# Swapping side chains on a minibinder for ribulose-phosphate 3-epimerase

The starting design was a 75-residue minibinder, modeled with its second and third helices against ribulose-phosphate 3-epimerase from an Actinomycetota bacterium.

Target: MVKKFASLLSADASNYEKVIRKLEREKFNGFHFDILDGHFVRNFAFNAEIIKFLRKLTALPFNAHLEIENPEIYLDMFIEAGCNIITIHPQTCKKVERELRYIKAKNTLSSVAIDPDIKIDYIKNYLPLIDNILIMSVYPGFGKQKFIGASLQKIKRAKKMITSNNLNISISVDGAIDENTSKKVIECGADILIYGSSIFESEKI

Starting binder: GLSPEERAFVERLVEEYLAEGGDDYDPDDDDDNDEDLAVAMSPELDERAEDPDEFERLFAALRDRLRERLRRRRQ

The predicted pose of the binder on its target:
């Protein structure tokens, strides 16, 4: 019932094909790609051309997590690369509602990401345009951060907001997901768990 | 149950939150406030808690104690 997506941010970039095959055998339900522009987050990661090549390797859903300023000018690029879900940070958009409508009009799932320092209520006025809410349980852009406990209250509040408005919106959680945190975020109402560095960590010393 | 050390920790956080302008926290209307409290105190709670279950236990104690303190002020 709860789905697992894998973030490839911490994966060995020389071996993406092998990583994807391994994660398919491990029954992951999709892949999550962090797109970083050096401005919203001071780092760089995936781009649309890399994703286009990876699209050929699997039929599983791709989420493009646009951790970038002015994402509106890049939506087509990632949709055409084969992404099934587009996640944007609403505070980076001039007219977030317009961009959410555009994503949906392209037969693509619309998702909004909520940073640790942003309240869930920020998005309450455009919930019907959202297919998925991504709760960030770490700050965007870097792996290997500690789970932020306040995320639990955000998940609970998001779930309450969805059910009280009688909407069909899924909740994803991204950041420091492991055996312990996964149980708790599921209890709080998460539908999709995004695994990152925990799936690429070395064996015992 | 809180150990004496945990109780002292919770009391310190209550004092810190109130000192930082938490006086407008409404102890009787808490749906809107619990996210704010969690965000404000998460750094110290996260540093102390070994796992999310401990985080939630300490958070609940913090919230209940804060509510109690504010209700007493109103009386």
């Amino acid at each position: 019932m709860v789905k697992k997506f894998a973030s490839l941010l911490s994966a060995d970039a020389s071996n993406y094909e092998k990583v994807i095959r391994k994660l398919e055998r491990e029954k992951f339900n999709g892949f999550h790609f962090d797109i970083l522009d050096g401005h919203f987050v001071r780092n760089f990661a995936f781009n649309a051309e890399i994703i286009k090549f990876l699209r050929k390797l699997t039929a599983l859903p791709f989420n493009a997590h646009l951790e970038i300023e002015n994402p509106e000018i890049y939506l087509d690029m990632f949709i055409e690369a084969g992404c099934n879900i587009i996640t944007i940070h609403p505070q980076t958009c001039k007219k977030v509602e317009r961009e959410l409508r555009y994503i949906k009009a392209k037969n693509t799932l619309s998702s909004v990401a909520i940073d640790p320092d942003i309240k869930i209520d920020y998005i309450k006025n455009y919930l019907p345009l959202i297919d998925n809410i991504l709760i960030m349980s770490v700050y965007p852009g870097f792996g290997k951060q500690k789970f932020i406990g306040a995320s639990l209250q955000k998940i609970k509040r998001a779930k309450k907001m969805i059910t009280s408005n009688n909407l069909n919106i899924s909740i994803s959680v991204d950041g420091a997901i492991d055996e312990n945190t996964s149980k708790k975020v599921i209890e709080c109402g998460a539908d999709i768990l995004i695994y990152g560095s925990s799936i690429f960590e070395s064996e015992k010393i | 149950g809180l150990s004496p050390e945990e109780r002292a920790f919770v009391e310190r956080l209550v004092e810190e939150y109130l000192a930082e302008g938490g006086d407008d926290y409404d102890p009787d209307d808490d749906d809107d406030n619990d996210e704010d409290l969690a965000v404000a105190m998460s750094p110290e709670l996260d540093e102390r808690a070994e796992d999310p279950d401990e985080f939630e236990r300490l958070f609940a104690a913090l919230r209940d104690r804060l509510r109690e303190r504010l209700r007493r002020r109103r009386q």

The binder's helix 2 ran from the target's Lys119 past Ala150 to the loop around Ile148. Helix 3 lay against the target's Gly149, Leu152, Gln153, Thr181 and Lys184. Around the edges, binder acids formed salt bridges with target lysines and Arg157.

All structures and binding changes here came from computational prediction, and none was measured. Each trial modified the best design so far, the incumbent, and was compared with it.

Trial 1. The A38F variant was predicted to bind the target far worse. The binder's Ala38, in helix 2, had rested against the target's Ala150 and Gln153. With phenylalanine there, no reliable binding arrangement emerged, probably because a spot that fitted a methyl group had no room for a ring.

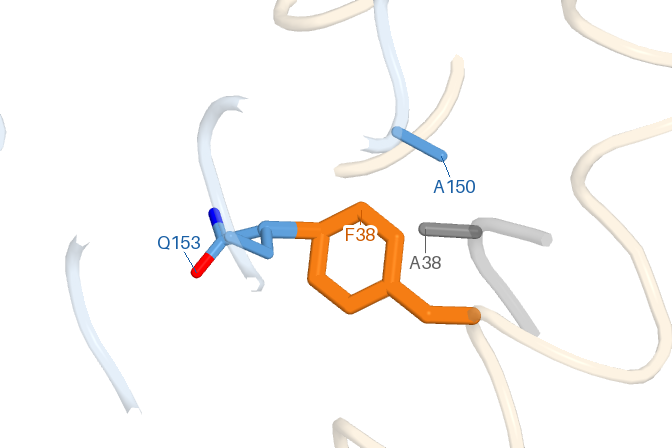
A38F beside the target's Ala150 and Gln153, with the old side chain gray, the new one orange and target residues blue. Dashes in these pictures mark polar contacts in a single prediction; the text counts only contacts that most of the models share.

Trial 2. The V39M variant gained predicted affinity. Val39, in helix 2, had only grazed the target's Pro116, Ala150 and Lys154, whereas methionine settled against Asp117, Ile118 and Lys119. Its longer, flexible side chain apparently reached surface that a short, branched one could not. This variant became the incumbent.

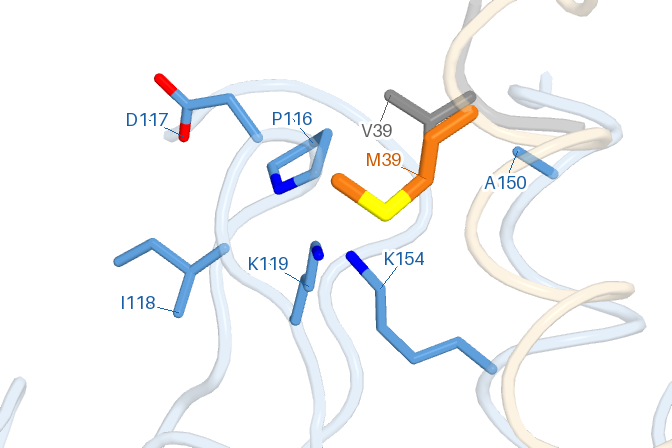
V39M with the target's Pro116 to Lys119, Ala150 and Lys154.

Trial 3. When D46Y/F59Y was modeled, the complex was destabilized. The binder's Asp46, in helix 2, had touched the target's Ile148 and hydrogen-bonded to the Gly149 backbone. Tyrosine kept the Ile148 contact but bonded to Lys146 instead, and the binder's Ser42 lost its hold on Ala150. Tyr59, in helix 3, met Gln153 as phenylalanine had. The rearrangement along helix 2 may have been the cost, though neither swap was tested alone.

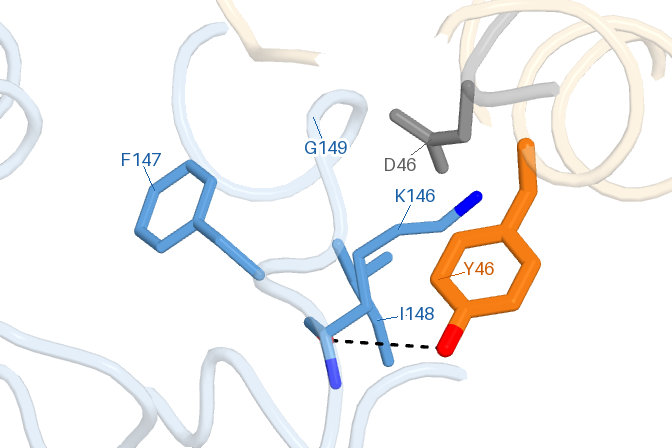
D46Y with the target's Lys146, Phe147, Ile148 and Gly149.

Trial 4. E35M/S42E/F55W weakened the predicted interaction. Met35 lay along the target's Lys119, Ile120, Lys154 and Arg157, but could not make Glu35's hydrogen bond to the Ile120 backbone. Glu42 touched Ile148 and Ala150 without serine's hydrogen bond, while Trp55 extended from Gly149 onto Ala150. The added packing plausibly failed to repay the lost polar contacts.

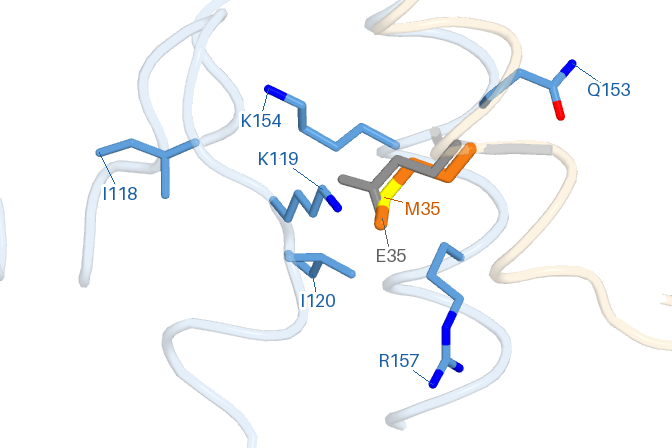
E35M with the target's Ile118 to Ile120, Gln153, Lys154 and Arg157.

Trial 5. The D46S variant probably bound worse, going by the prediction. Serine gave up aspartate's contact with the target's Ile148 and its hydrogen bond to Gly149, and the binder's Ser42 again let go of Ala150. With nothing replacing those contacts, this end of helix 2 seemed poorly anchored.

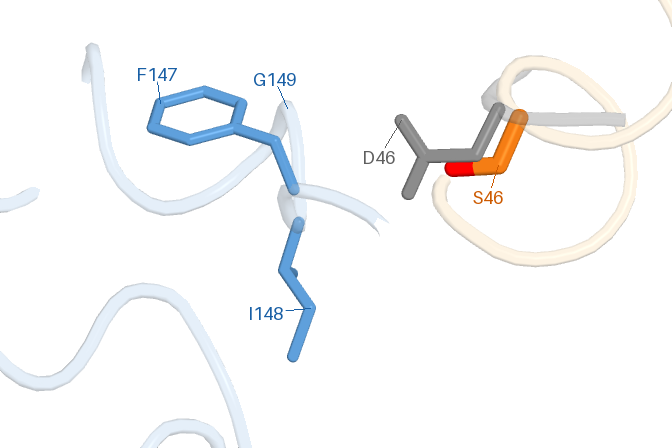
D46S with the target's Phe147, Ile148 and Gly149.

Trial 6. The F55L variant lost computed affinity. Leucine, in helix 3, still covered the target's Gly149, but the binder's Glu56 came away from Leu152. Glycine leaves the backbone exposed, and a broad ring may cover that surface better than a branched chain.

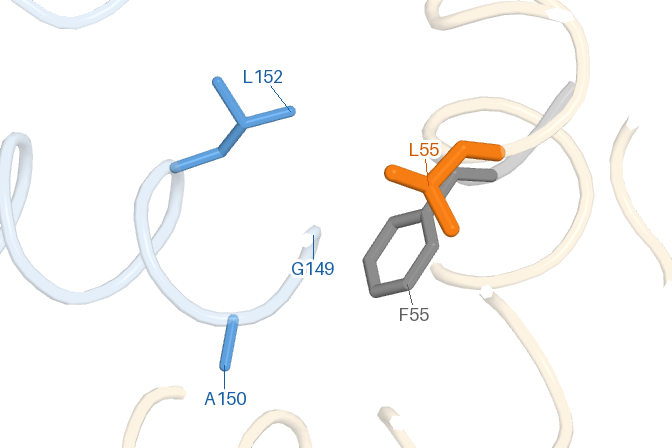
F55L with the target's Gly149, Ala150 and Leu152.

Trial 7. When S42E/D46S was modeled, the complex was about as stable as before, and the incumbent stayed. Ser46 again made little contact, but Glu42 now lay against the target's Ile148 and Ala150 and hydrogen-bonded to the backbones of Gly149 and Ala150. Backbone NH groups near the start of a helix are good partners for a carboxylate. Since D46S alone had hurt, glutamate seemed to take over the aspartate's job.

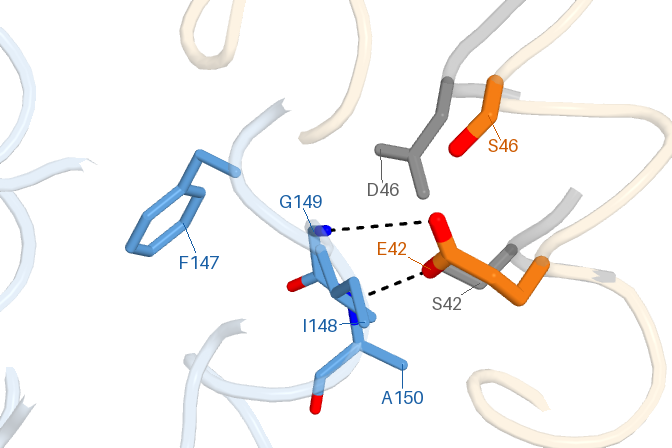
S42E/D46S with the target's Phe147 to Ala150.

Trial 8. D34N/E35T/D36W sharply weakened the predicted interaction, leaving no trustworthy model of the complex. The binder's Asp34 had only brushed the target's Gln153, but Glu35 had bonded to the Ile120 backbone and Asp36 had paired with Lys119. Stripping these acids from helix 2, opposite a basic surface, was a likely cause.

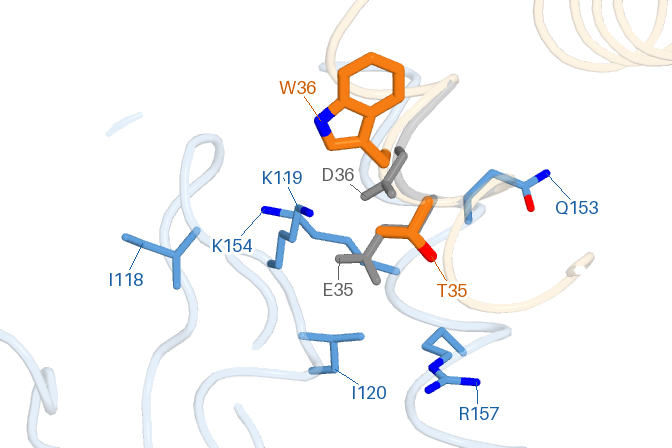
E35T/D36W with the target's Ile118 to Ile120, Gln153, Lys154 and Arg157.

Trial 9. The D34S/D36E/D46S variant was expected to bind worse. Ser34, like aspartate, merely skimmed the target's Gln153, and Glu36 touched Lys119 without the salt bridge. Ser46 found no stable partner, and the binder's Ser42 lost Ala150. This resembled D46S alone, so the other swaps need not have been responsible.

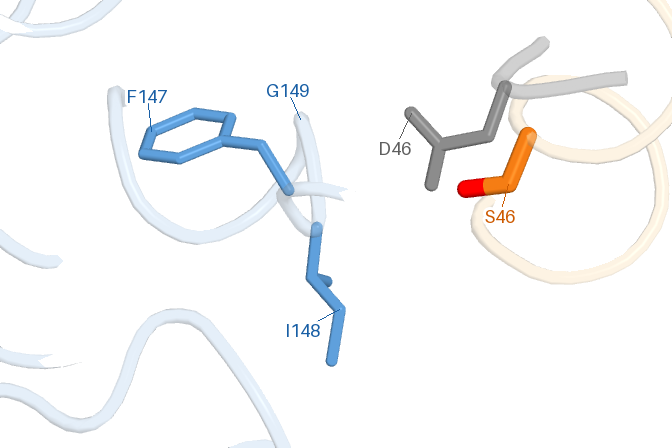
D46S beside the target's Phe147, Ile148 and Gly149.

Trial 10. The F59N variant lost predicted affinity. The binder's Phe59 had leaned on the target's Gln153, which asparagine hardly reached. Even a polar side chain offers surface to pack against, and the ring seemed to have used it.

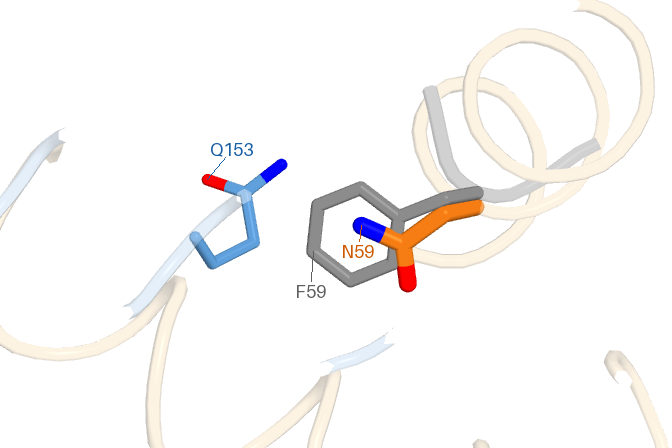
F59N with the target's Gln153.

Trial 11. When D31E/S42I/F55N was modeled, the complex was severely destabilized and could not be placed with confidence. The binder's Asp31, in the loop before helix 2, had paired with the target's Lys160, and glutamate kept that charge. But isoleucine could not make Ser42's hydrogen bond to Ala150, and asparagine removed the ring over Gly149. Either loss could have mattered.

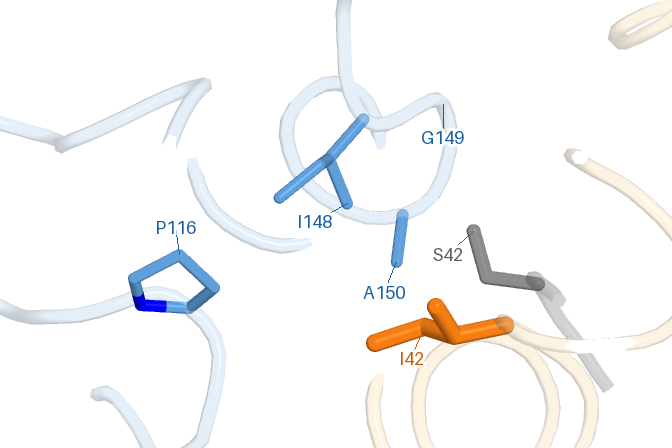
S42I with the target's Pro116, Ile148, Gly149 and Ala150.

Trial 12. D46S/P52I/F55W strengthened the predicted interaction. The binder's Pro52, early in helix 3, had touched the target's Thr181 and Lys184, and isoleucine added the hydrophobic Phe147 and Leu152. Trp55 covered both Gly149 and Ala150. Ser46 made a backbone hydrogen bond to Lys146, although the earlier grip of positions 42 and 46 was lost. Because D46S alone had hurt, the gain likely came from the helix 3 swaps, whose shares could not be separated. All three joined Met39 in the new incumbent.

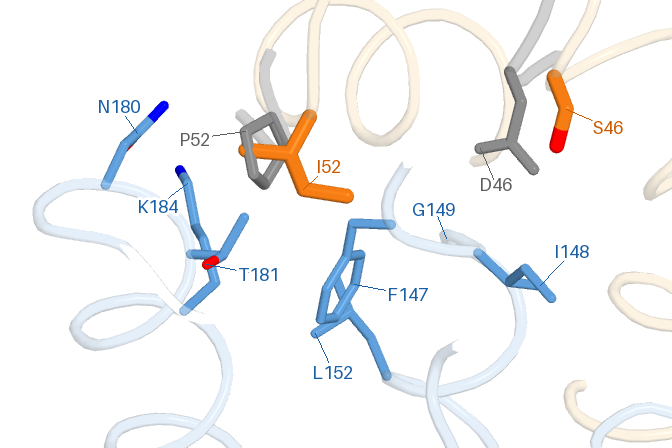
P52I/D46S with the target's Phe147 to Gly149, Leu152, Asn180, Thr181 and Lys184.

Trial 13. The D36P/A49L/D53Q variant was predicted to bind far worse, with no dependable placement on the target. The binder's Asp36 and Asp53 had formed salt bridges with the target's Lys119 and Lys184, which the neutral replacements could not make. Proline may also have distorted helix 2, and leucine may have crowded the loop where Ala49's backbone had bonded to Lys146.

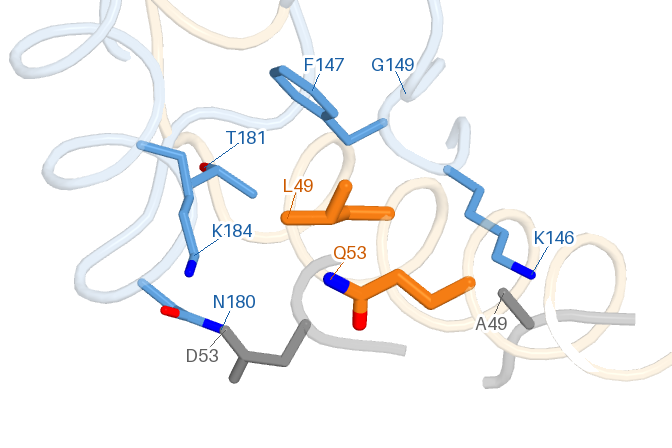
D53Q/A49L, laid onto the earlier design's pose, with the target's Lys146, Phe147, Gly149, Asn180, Thr181 and Lys184.

Trial 14. The D31G/S42E variant gained modeled affinity. By now the binder's Asp31 only grazed the target's Lys160, so glycine gave up little. Ser42 had also been making scant contact, whereas glutamate pressed against Ile148 and Ala150 and bonded to the Gly149 and Ala150 backbones. As in trial 7, those bonds appeared with serine at position 46. They offered a plausible explanation, though Gly31 may have contributed. Both swaps entered the incumbent.

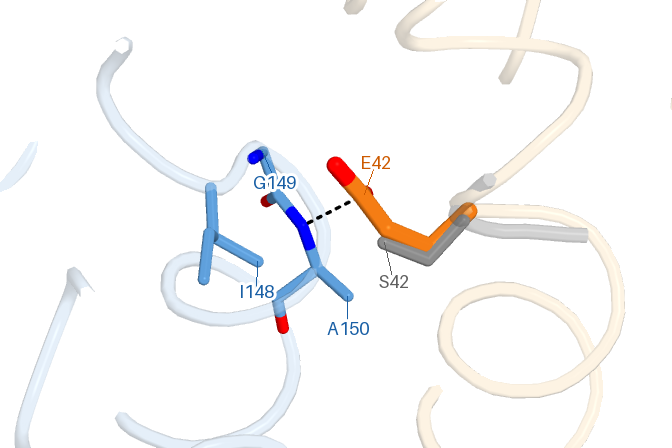
S42E with the target's Ile148, Gly149 and Ala150.

Trial 15. When D30Y/E35H/W55T was modeled, the complex was greatly destabilized. Tyr30, in the binder's loop, remained marginal near the target's Lys160. His35 kept the hydrogen bond to Ile120 but lacked glutamate's negative charge amid Lys119, Lys154 and Arg157. Thr55 scarcely reached Gly149 and left Ala150. Losing both the acid and the ring probably mattered.

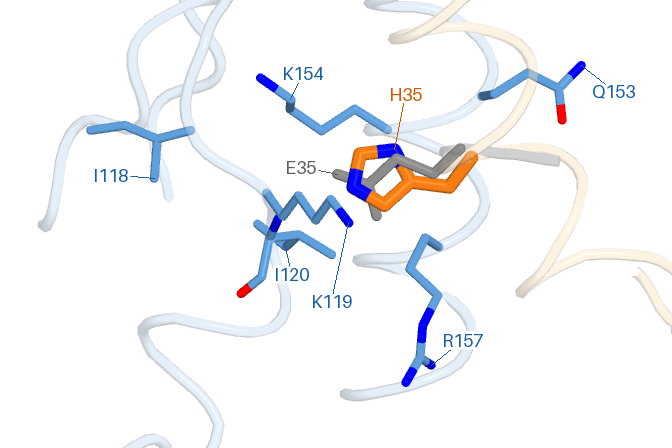
E35H with the target's Ile118 to Ile120, Gln153, Lys154 and Arg157.

Trial 16. E6Q/M39V/W55F weakened the computed interaction. Position 6, in the binder's helix 1, had no lasting target contact either way. The other swaps restored starting residues: Val39 withdrew from the target's Asp117, Ile118 and Lys119, and Phe55 from Ala150. The result fitted the benefit of methionine in trial 2, without isolating that of tryptophan.

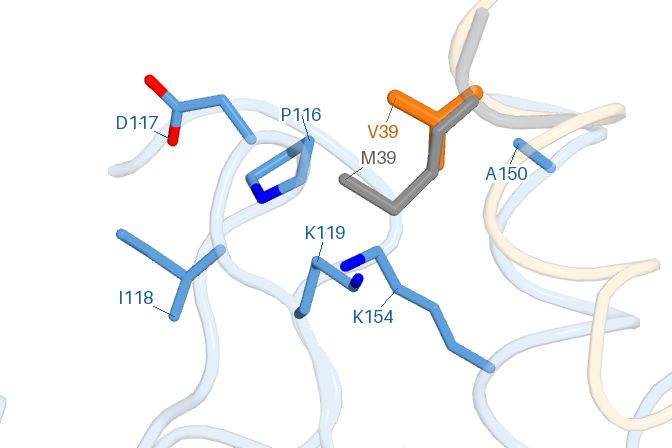
M39V with the target's Pro116 to Lys119, Ala150 and Lys154.

Trial 17. The D36E variant was predicted to bind about equally well, and the incumbent stayed. Glutamate kept the salt bridge with the target's Lys119 while packing against it less. Charge seemed to matter more here than length.

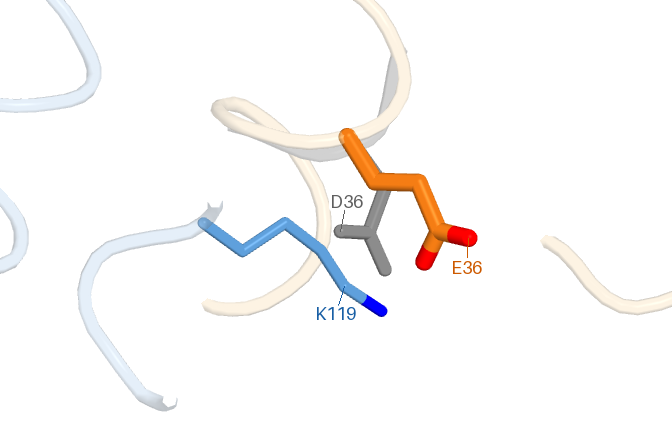
D36E with the target's Lys119.

The best design was the incumbent from trial 14, carrying D31G/V39M/S42E/D46S/P52I/F55W. It was predicted to bind far better than the start, with a confidently modeled interface.

Final binder: GLSPEERAFVERLVEEYLAEGGDDYDPDDDGDNDEDLAMAMEPELSERAEDIDEWERLFAALRDRLRERLRRRRQ

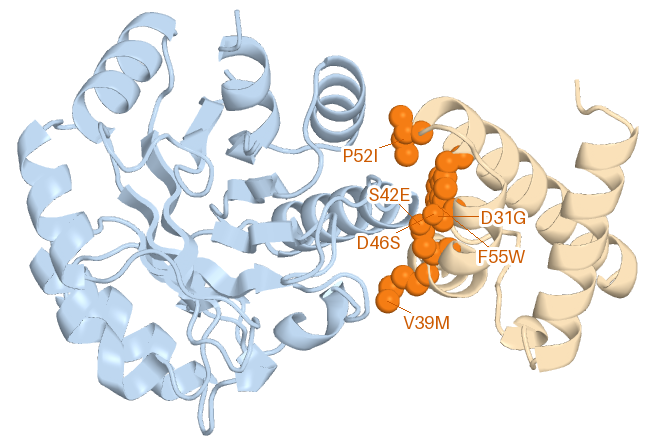
The final complex, with the target pale blue, the binder pale orange and the side chains that differ from the start as orange spheres.

For this target, the predictions favored close packing around its Gly149 and Ala150, bordered by acids. On the binder, that meant a small residue at 38, methionine's reach at 39, and aromatic rings at 55 and 59. Isoleucine at 52 and tryptophan at 55 were favored as a pair. The backbone around the target's Gly149 preferred a carboxylate, from either Asp46 or, alongside Ser46, Glu42.

The best models also kept the binder's Glu35 at the target's Ile120 backbone, an acid at 36 facing Lys119, and Asp53 and Glu56 facing Lys184, although the evidence for keeping these acids came from combined swaps or contacts alone. The predictions argued against a bulky ring at 38, smaller side chains at 55 or 59, neutralizing the acids of helix 2, and removing Asp46 without compensating elsewhere.